# Designing a nanobody against a Chromatiaceae thiamine-binding protein domain-containing protein

Target sequence: MSVILDLTIFPTDQGSSFSRFVAPVIAMIRDSGFEHQLSPMGTQVETDTLPEALAIIERANAILDGFGAERVYVVAKFDIRPGASGRLTGKLDSVRRRLDAPTADQP

Starting nanobody, numbered sequentially along the chain: QLQLVESGGGLVQAGGSLRLSCTASGSTTLMGWFRQGPGKEREFVAYINTKYGDIYYADSVKGRFTISRDNAKNTLYLQMNSLKSEDTAVYYCAARESKSGSSYRVWGKGTRVTVSS

All structures and binding effects described here are computed rather than measured.

## 1. R96E

The binder's Arg96 lies against the target's Asp65 and forms a salt bridge with it. What happens when glutamate reverses its charge?

Result: Computed binding goes down sharply, and the starting design remains the current lead. The model finds no reliable placement for this candidate. Glutamate probably turns an attraction to Asp65 into repulsion between two carboxylates.

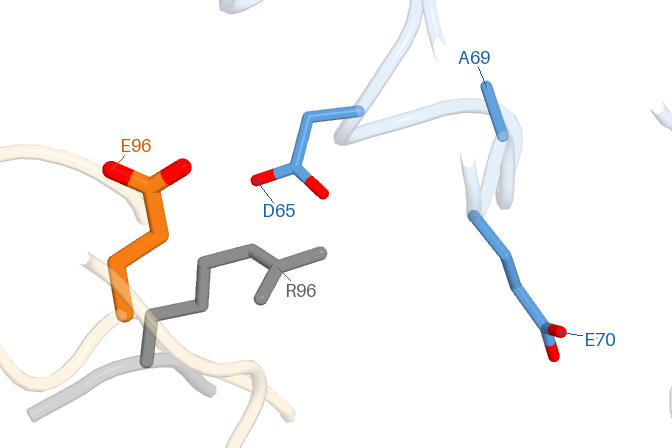
R96E near target Asp65, Ala69 and Glu70, with the old side chain gray, the new one orange and target residues blue. Throughout, dashed lines are the polar contacts of just the one model drawn; the text goes by what most predictions agree on, which may be fewer bonds.

## 2. Y52K/D54W

Binder Tyr52 rests on target Ala55, Glu58 and Arg59 and hydrogen-bonds to Glu58, while binder Asp54 forms a salt bridge with Arg59. How do lysine and tryptophan fare in their places?

Result: The pair is strongly disfavored by the calculation, and no convincing complex emerges. Target Arg59 would lose its acidic partner and gain a positive neighbor, a plausible cost, though the two swaps cannot be judged separately.

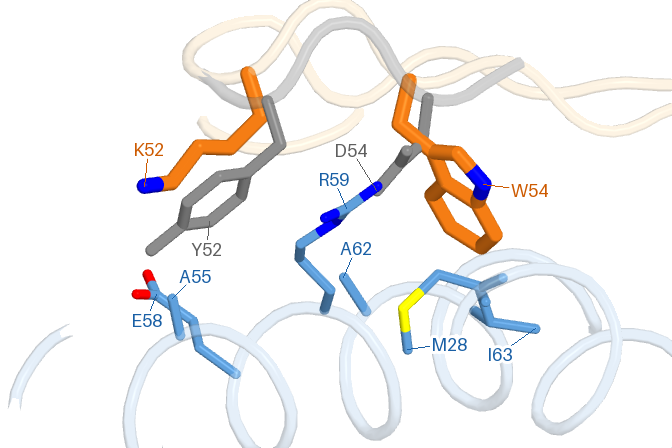
Y52K/D54W with target residues including Ala55, Glu58 and Arg59.

## 3. Y56F/R105L

Binder Tyr56 touches target Pro24 and Phe67. Binder Arg105 forms salt bridges with target Asp65 and Glu70, hydrogen-bonds to the backbone of Asp65 and Ala69, and lies against Gly68. What follows from phenylalanine at 56 and leucine at 105?

Result: There is a large predicted loss, with no dependable binding geometry. Leucine can supply none of arginine's polar interactions, so it is the likelier cause, but the removal of the tyrosine hydroxyl is not tested alone.

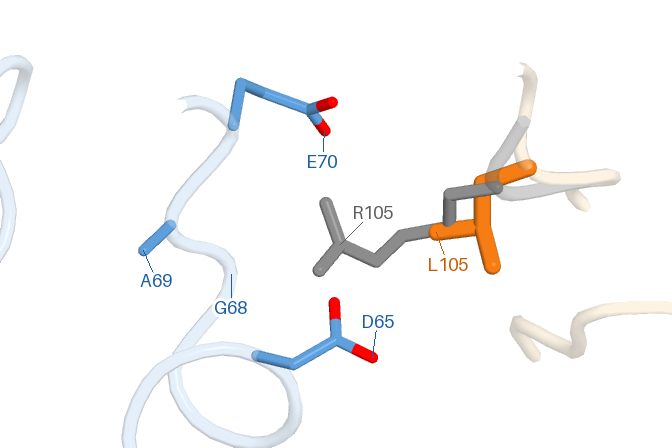
R105L beside target Asp65, Gly68, Ala69 and Glu70.

## 4. Y52S/Y56V

The binder's Tyr52 covers target Ala55, Glu58 and Arg59, and its Tyr56 meets target Pro24 and Phe67. What is the effect of trading these rings for the smaller serine and valine?

Result: This candidate is much less likely to bind, by the model, which cannot place it with confidence. Short side chains may fail to reach the surfaces the rings cover. Either swap, or both, could be responsible.

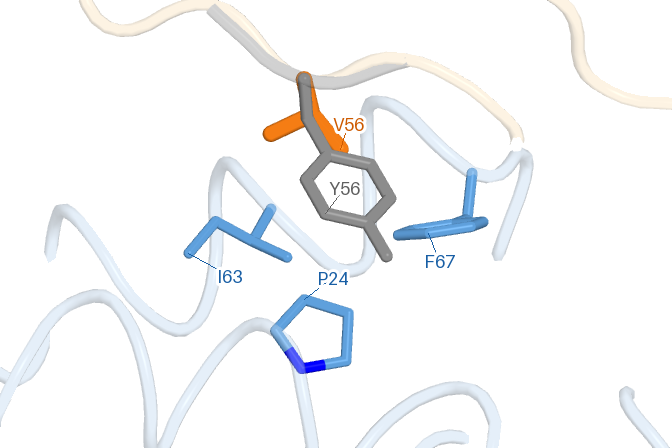
Y56V with target Pro24, Ile63 and Phe67.

## 5. R96V

Binder Arg96 pairs with target Asp65. How does a small, uncharged valine compare?

Result: Predicted binding is reduced, so the starting design is still the current lead. Val96 only grazes Asp65, and binder Arg105 loses its salt bridge to target Glu70. The loss is milder than with glutamate, suggesting that this acidic patch prefers a positive side chain to a neutral one, and a neutral one to a negative one.

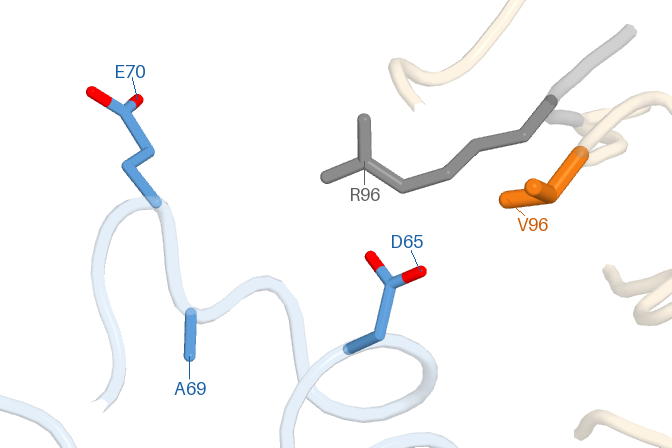
R96V near target Asp65, Ala69 and Glu70.

## 6. Y47F/Y52W

Binder Tyr47 sits on target Ile63 and Gly66. Binder Tyr52 contacts target Ala55, Glu58 and Arg59, with a hydrogen bond to Glu58. What do phenylalanine at 47 and tryptophan at 52 do?

Result: Computed binding goes up, and this candidate becomes the current lead. Phe47 keeps both contacts and adds target Phe67. Trp52 lies on Glu58 and Arg59, without the hydrogen bond or the Ala55 contact. Its broader ring may cover the aliphatic stems of those side chains better, while phenylalanine suits a nonpolar patch, but neither swap is isolated.

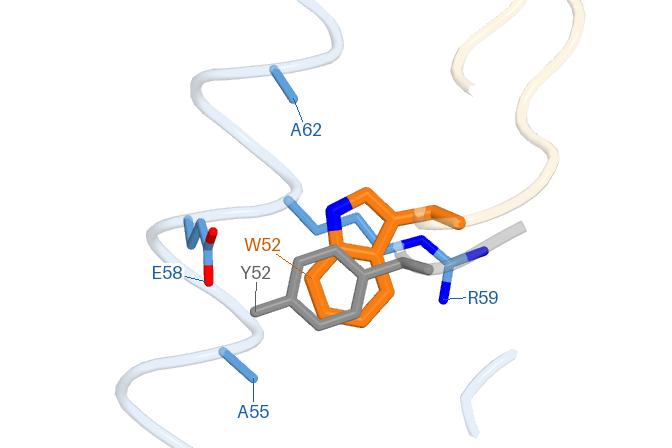
Y52W alongside target Ala55, Glu58, Arg59 and Ala62.

## 7. F47H

In the current lead, Phe47 contacts target Ile63, Gly66 and Phe67. What if its ring becomes histidine's imidazole?

Result: Predicted binding is greatly reduced. The nanobody is modelled in a different position, where His47 hydrogen-bonds to target Asp48 and Glu52 and leans on Asp48. A polar ring probably matches the original hydrophobic patch poorly, and new hydrogen bonds elsewhere need not mean a better design.

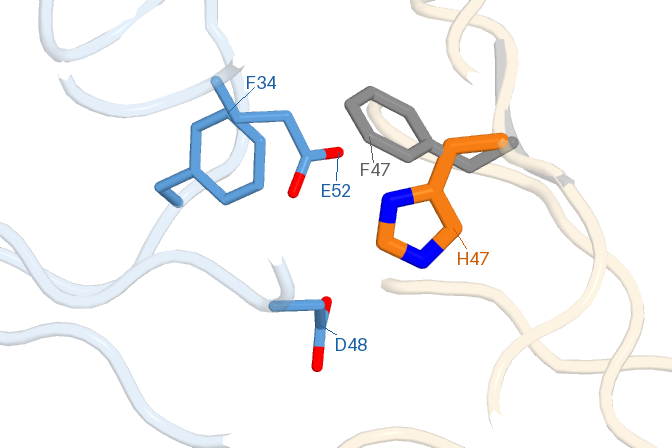
F47H with target Phe34, Asp48 and Glu52.

## 8. F47L/R96H

Binder Phe47 covers target Ile63, Gly66 and Phe67, and binder Arg96 pairs with target Asp65. How does the design respond to leucine and histidine, respectively?

Result: The calculation strongly disfavors the candidate and settles on no trustworthy arrangement. Leucine is hydrophobic but lacks a flat face, and histidine is shorter than arginine and mostly neutral. Both packing and charge pairing may therefore suffer, in unknown proportions.

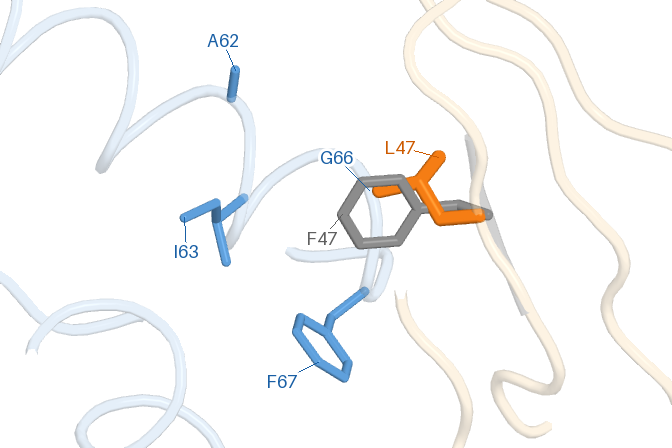
F47L beside target Ala62, Ile63, Gly66 and Phe67.

## 9. F47Y/S102I

Binder Phe47 rests against target Ile63, Gly66 and Phe67, whereas binder Ser102 has no consistent target contact. What comes of restoring tyrosine at 47 and putting isoleucine at 102?

Result: Predicted binding is essentially unchanged, and neither swap is carried forward. Tyr47 touches the same residues, and Ile102 finds no steady partner. Position 47 seems to accept either ring, which points indirectly to Trp52 as the source of the gain in candidate 6.

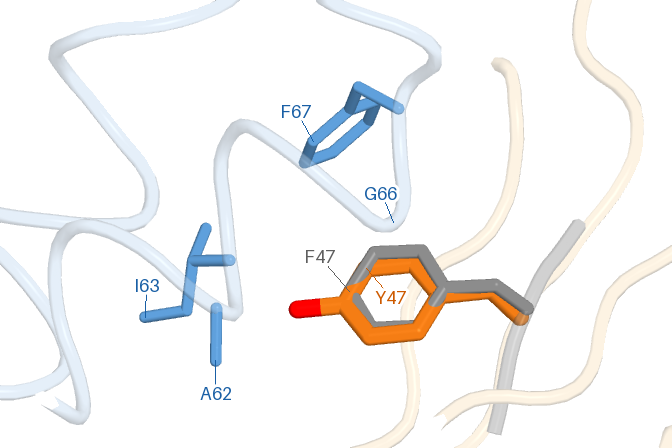
F47Y with target Ala62, Ile63, Gly66 and Phe67.

## 10. F47M/W52E

The binder's Phe47 meets target Ile63, Gly66 and Phe67, and its Trp52 lies on target Glu58 and Arg59. How do methionine at 47 and glutamate at 52 compare?

Result: Computed binding drops steeply. Met47 retains only Gly66, the binder's Glu52 retains only Arg59, and binder Leu30 trades target Gly66 for Ala62. Thinner packing at both swapped positions is a likely reason, perhaps compounded by a negative charge near target Glu58.

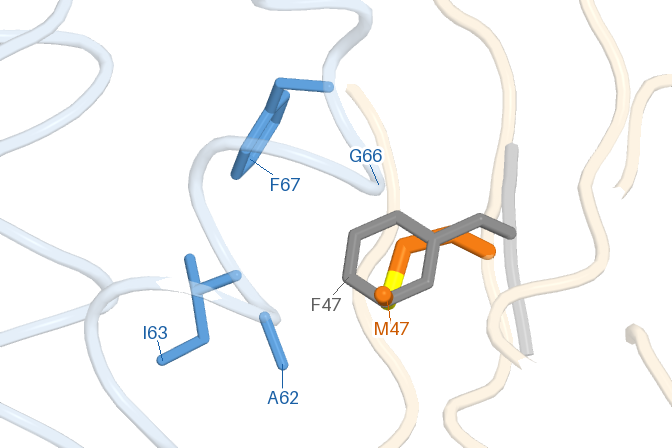
F47M near target Ala62, Ile63, Gly66 and Phe67.

## 11. F47W/D54N

Binder Phe47 touches target Ile63, Gly66 and Phe67, while binder Asp54 pairs with target Arg59. What happens with a larger ring at 47 and a neutral amide at 54?

Result: The predicted loss is large, and the binder's placement is uncertain. Tryptophan may be too bulky against this helix, and asparagine cannot form the salt bridge. The candidate does not distinguish these explanations.

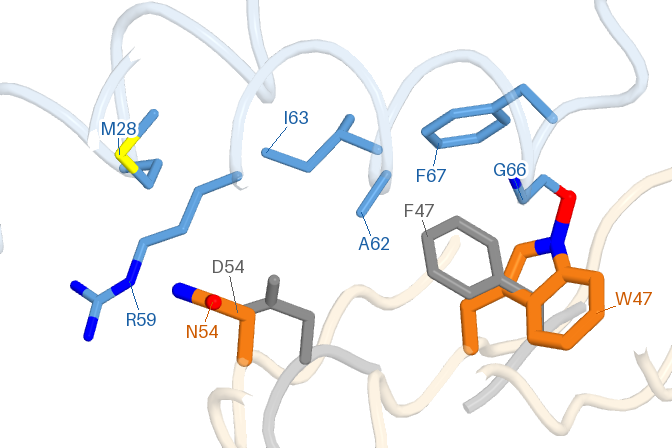
F47W/D54N with target residues including Arg59, Ile63, Gly66 and Phe67.

## 12. D54N/Y56K

In the current lead, Asp54 pairs with target Arg59, and Tyr56 contacts target Pro24, Ile63 and Phe67. What do asparagine at 54 and lysine at 56 bring?

Result: By the model, this nanobody is far less likely to bind, and it has no well-defined docking position. The swaps remove a salt bridge and put a charge by nonpolar residues, and either could be costly. D54N again has a companion, so its own effect is unresolved.

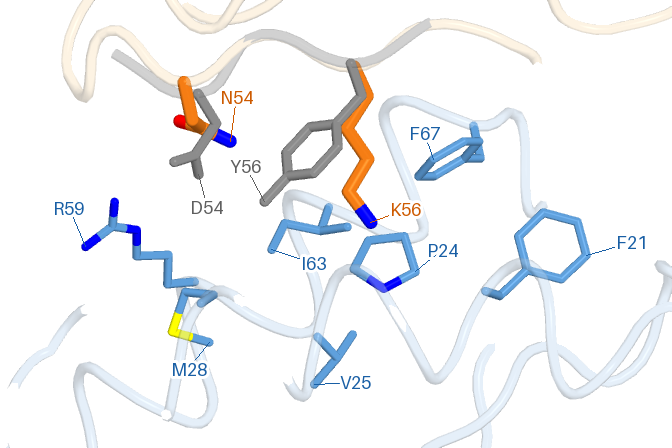
D54N/Y56K among target residues including Pro24, Arg59, Ile63 and Phe67.

## 13. Y56D

Binder Tyr56 lies against target Pro24, Ile63 and Phe67. How does aspartate alone fare there?

Result: Computed binding falls far below that of the current lead, with no credible complex to inspect. A short carboxylate probably covers little of this hydrophobic surface and would have to shed water without gaining a partner charge.

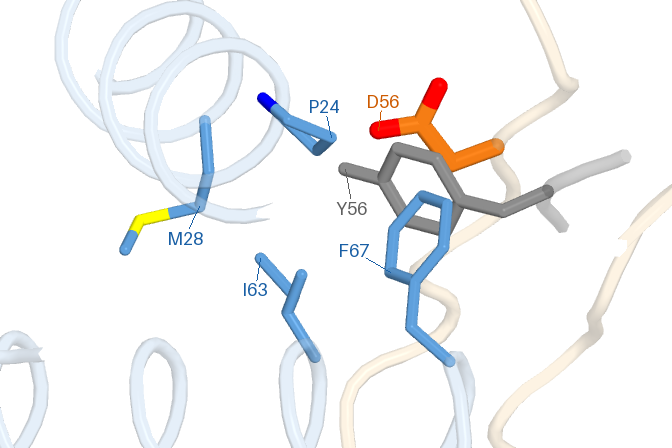
Y56D beside target Pro24, Met28, Ile63 and Phe67.

## 14. L30R/R96Y

Binder Leu30 touches target Asp65 and Gly66, and binder Arg96 forms a salt bridge with Asp65. What if arginine goes to position 30 and tyrosine takes 96?

Result: The combination is heavily disfavored by the calculation, which yields no reliable binding mode. Arg30 apparently does not stand in for Arg96. This fits the other losses on replacing Arg96, although giving up leucine's packing may also contribute.

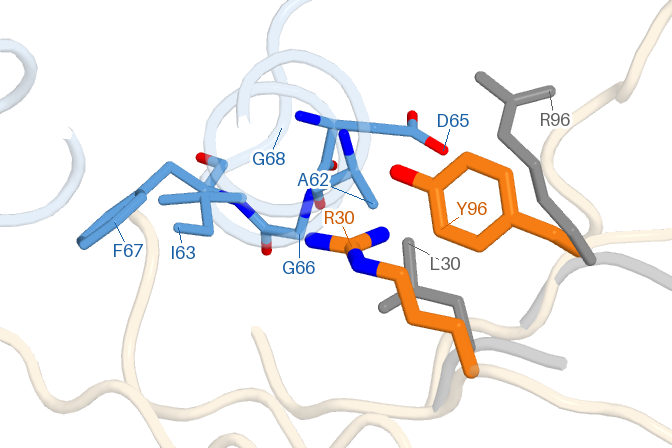
L30R/R96Y with target residues including Ala62, Asp65 and Gly66.

## 15. Y56H

Binder Tyr56 covers target Pro24, Ile63 and Phe67. What is the effect of histidine at this position?

Result: Predicted binding is improved, and His56 joins Phe47 and Trp52 in the current lead. Histidine keeps Pro24 and Phe67, while binder Asp54 takes over the contact with Ile63. A smaller, mostly neutral ring may preserve flat packing while letting its neighbor settle closer to the target.

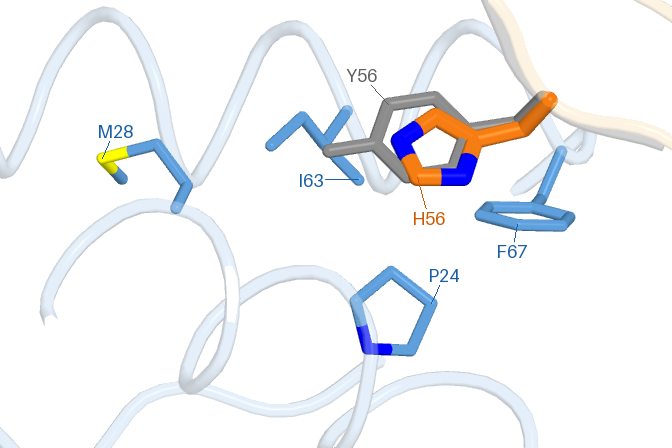
Y56H near target Pro24, Met28, Ile63 and Phe67.

## 16. T29H/N49D

Binder Thr29 makes no lasting target contact, and binder Asn49 only brushes target Ala62. What follows from histidine at 29 and aspartate at 49?

Result: The pair brings a predicted gain, and both swaps are kept. His29 has no steady partner either, and Asp49 still just skims Ala62. Elsewhere, binder Trp52 gains target Ala55 and loses Ala62, and binder Arg96 loses its close packing with target Asp65 but keeps the salt bridge. These contacts do not explain the gain.

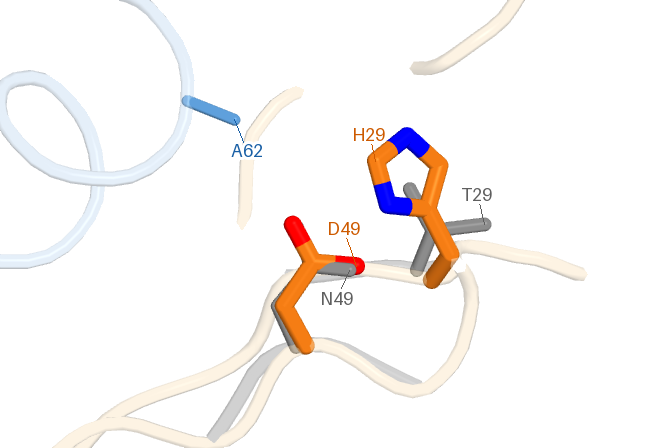
T29H/N49D with target Ala62.

## The final design and what this target wants

The best design overall is candidate 16, carrying T29H/Y47F/N49D/Y52W/Y56H. Its predicted binding is far better than that of the starting nanobody, and its interface is modelled with confidence.

Final sequence: QLQLVESGGGLVQAGGSLRLSCTASGSTHLMGWFRQGPGKEREFVAFIDTKWGDIHYADSVKGRFTISRDNAKNTLYLQMNSLKSEDTAVYYCAARESKSGSSYRVWGKGTRVTVSS

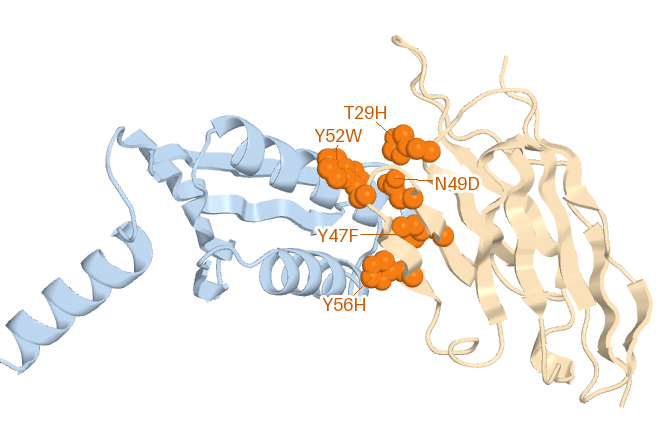
The whole final complex, with the target pale blue, the binder pale orange and side chains that differ from the start as orange spheres.

The predictions favor arginines at binder positions 96 and 105, facing the target's Asp65 and Glu70. The evidence is direct for Arg96 and comes from a paired swap for Arg105. Further along the target helix, binder Asp54 pairs with Arg59 and appears worth keeping, while the untested binder Lys51 pairs with Glu58.

For packing, the predictions favor rings matched to their sites. Binder position 47 takes phenylalanine or tyrosine against target Ile63, Gly66 and Phe67. Position 52 appears to prefer tryptophan over target Ala55, Glu58 and Arg59, and position 56 does best with histidine against target Pro24 and Phe67. Binder Leu30, Phe34 and Phe44 complete the nonpolar surface, though none is varied alone. His29 and Asp49 in the binder are favored together for no evident structural reason.

The calculations argue most directly against removing the binder's positive charge at 96, placing histidine at 47 or placing aspartate at 56. Paired swaps also caution against non-aromatic side chains at 47, 52 and 56, and against tryptophan at 47.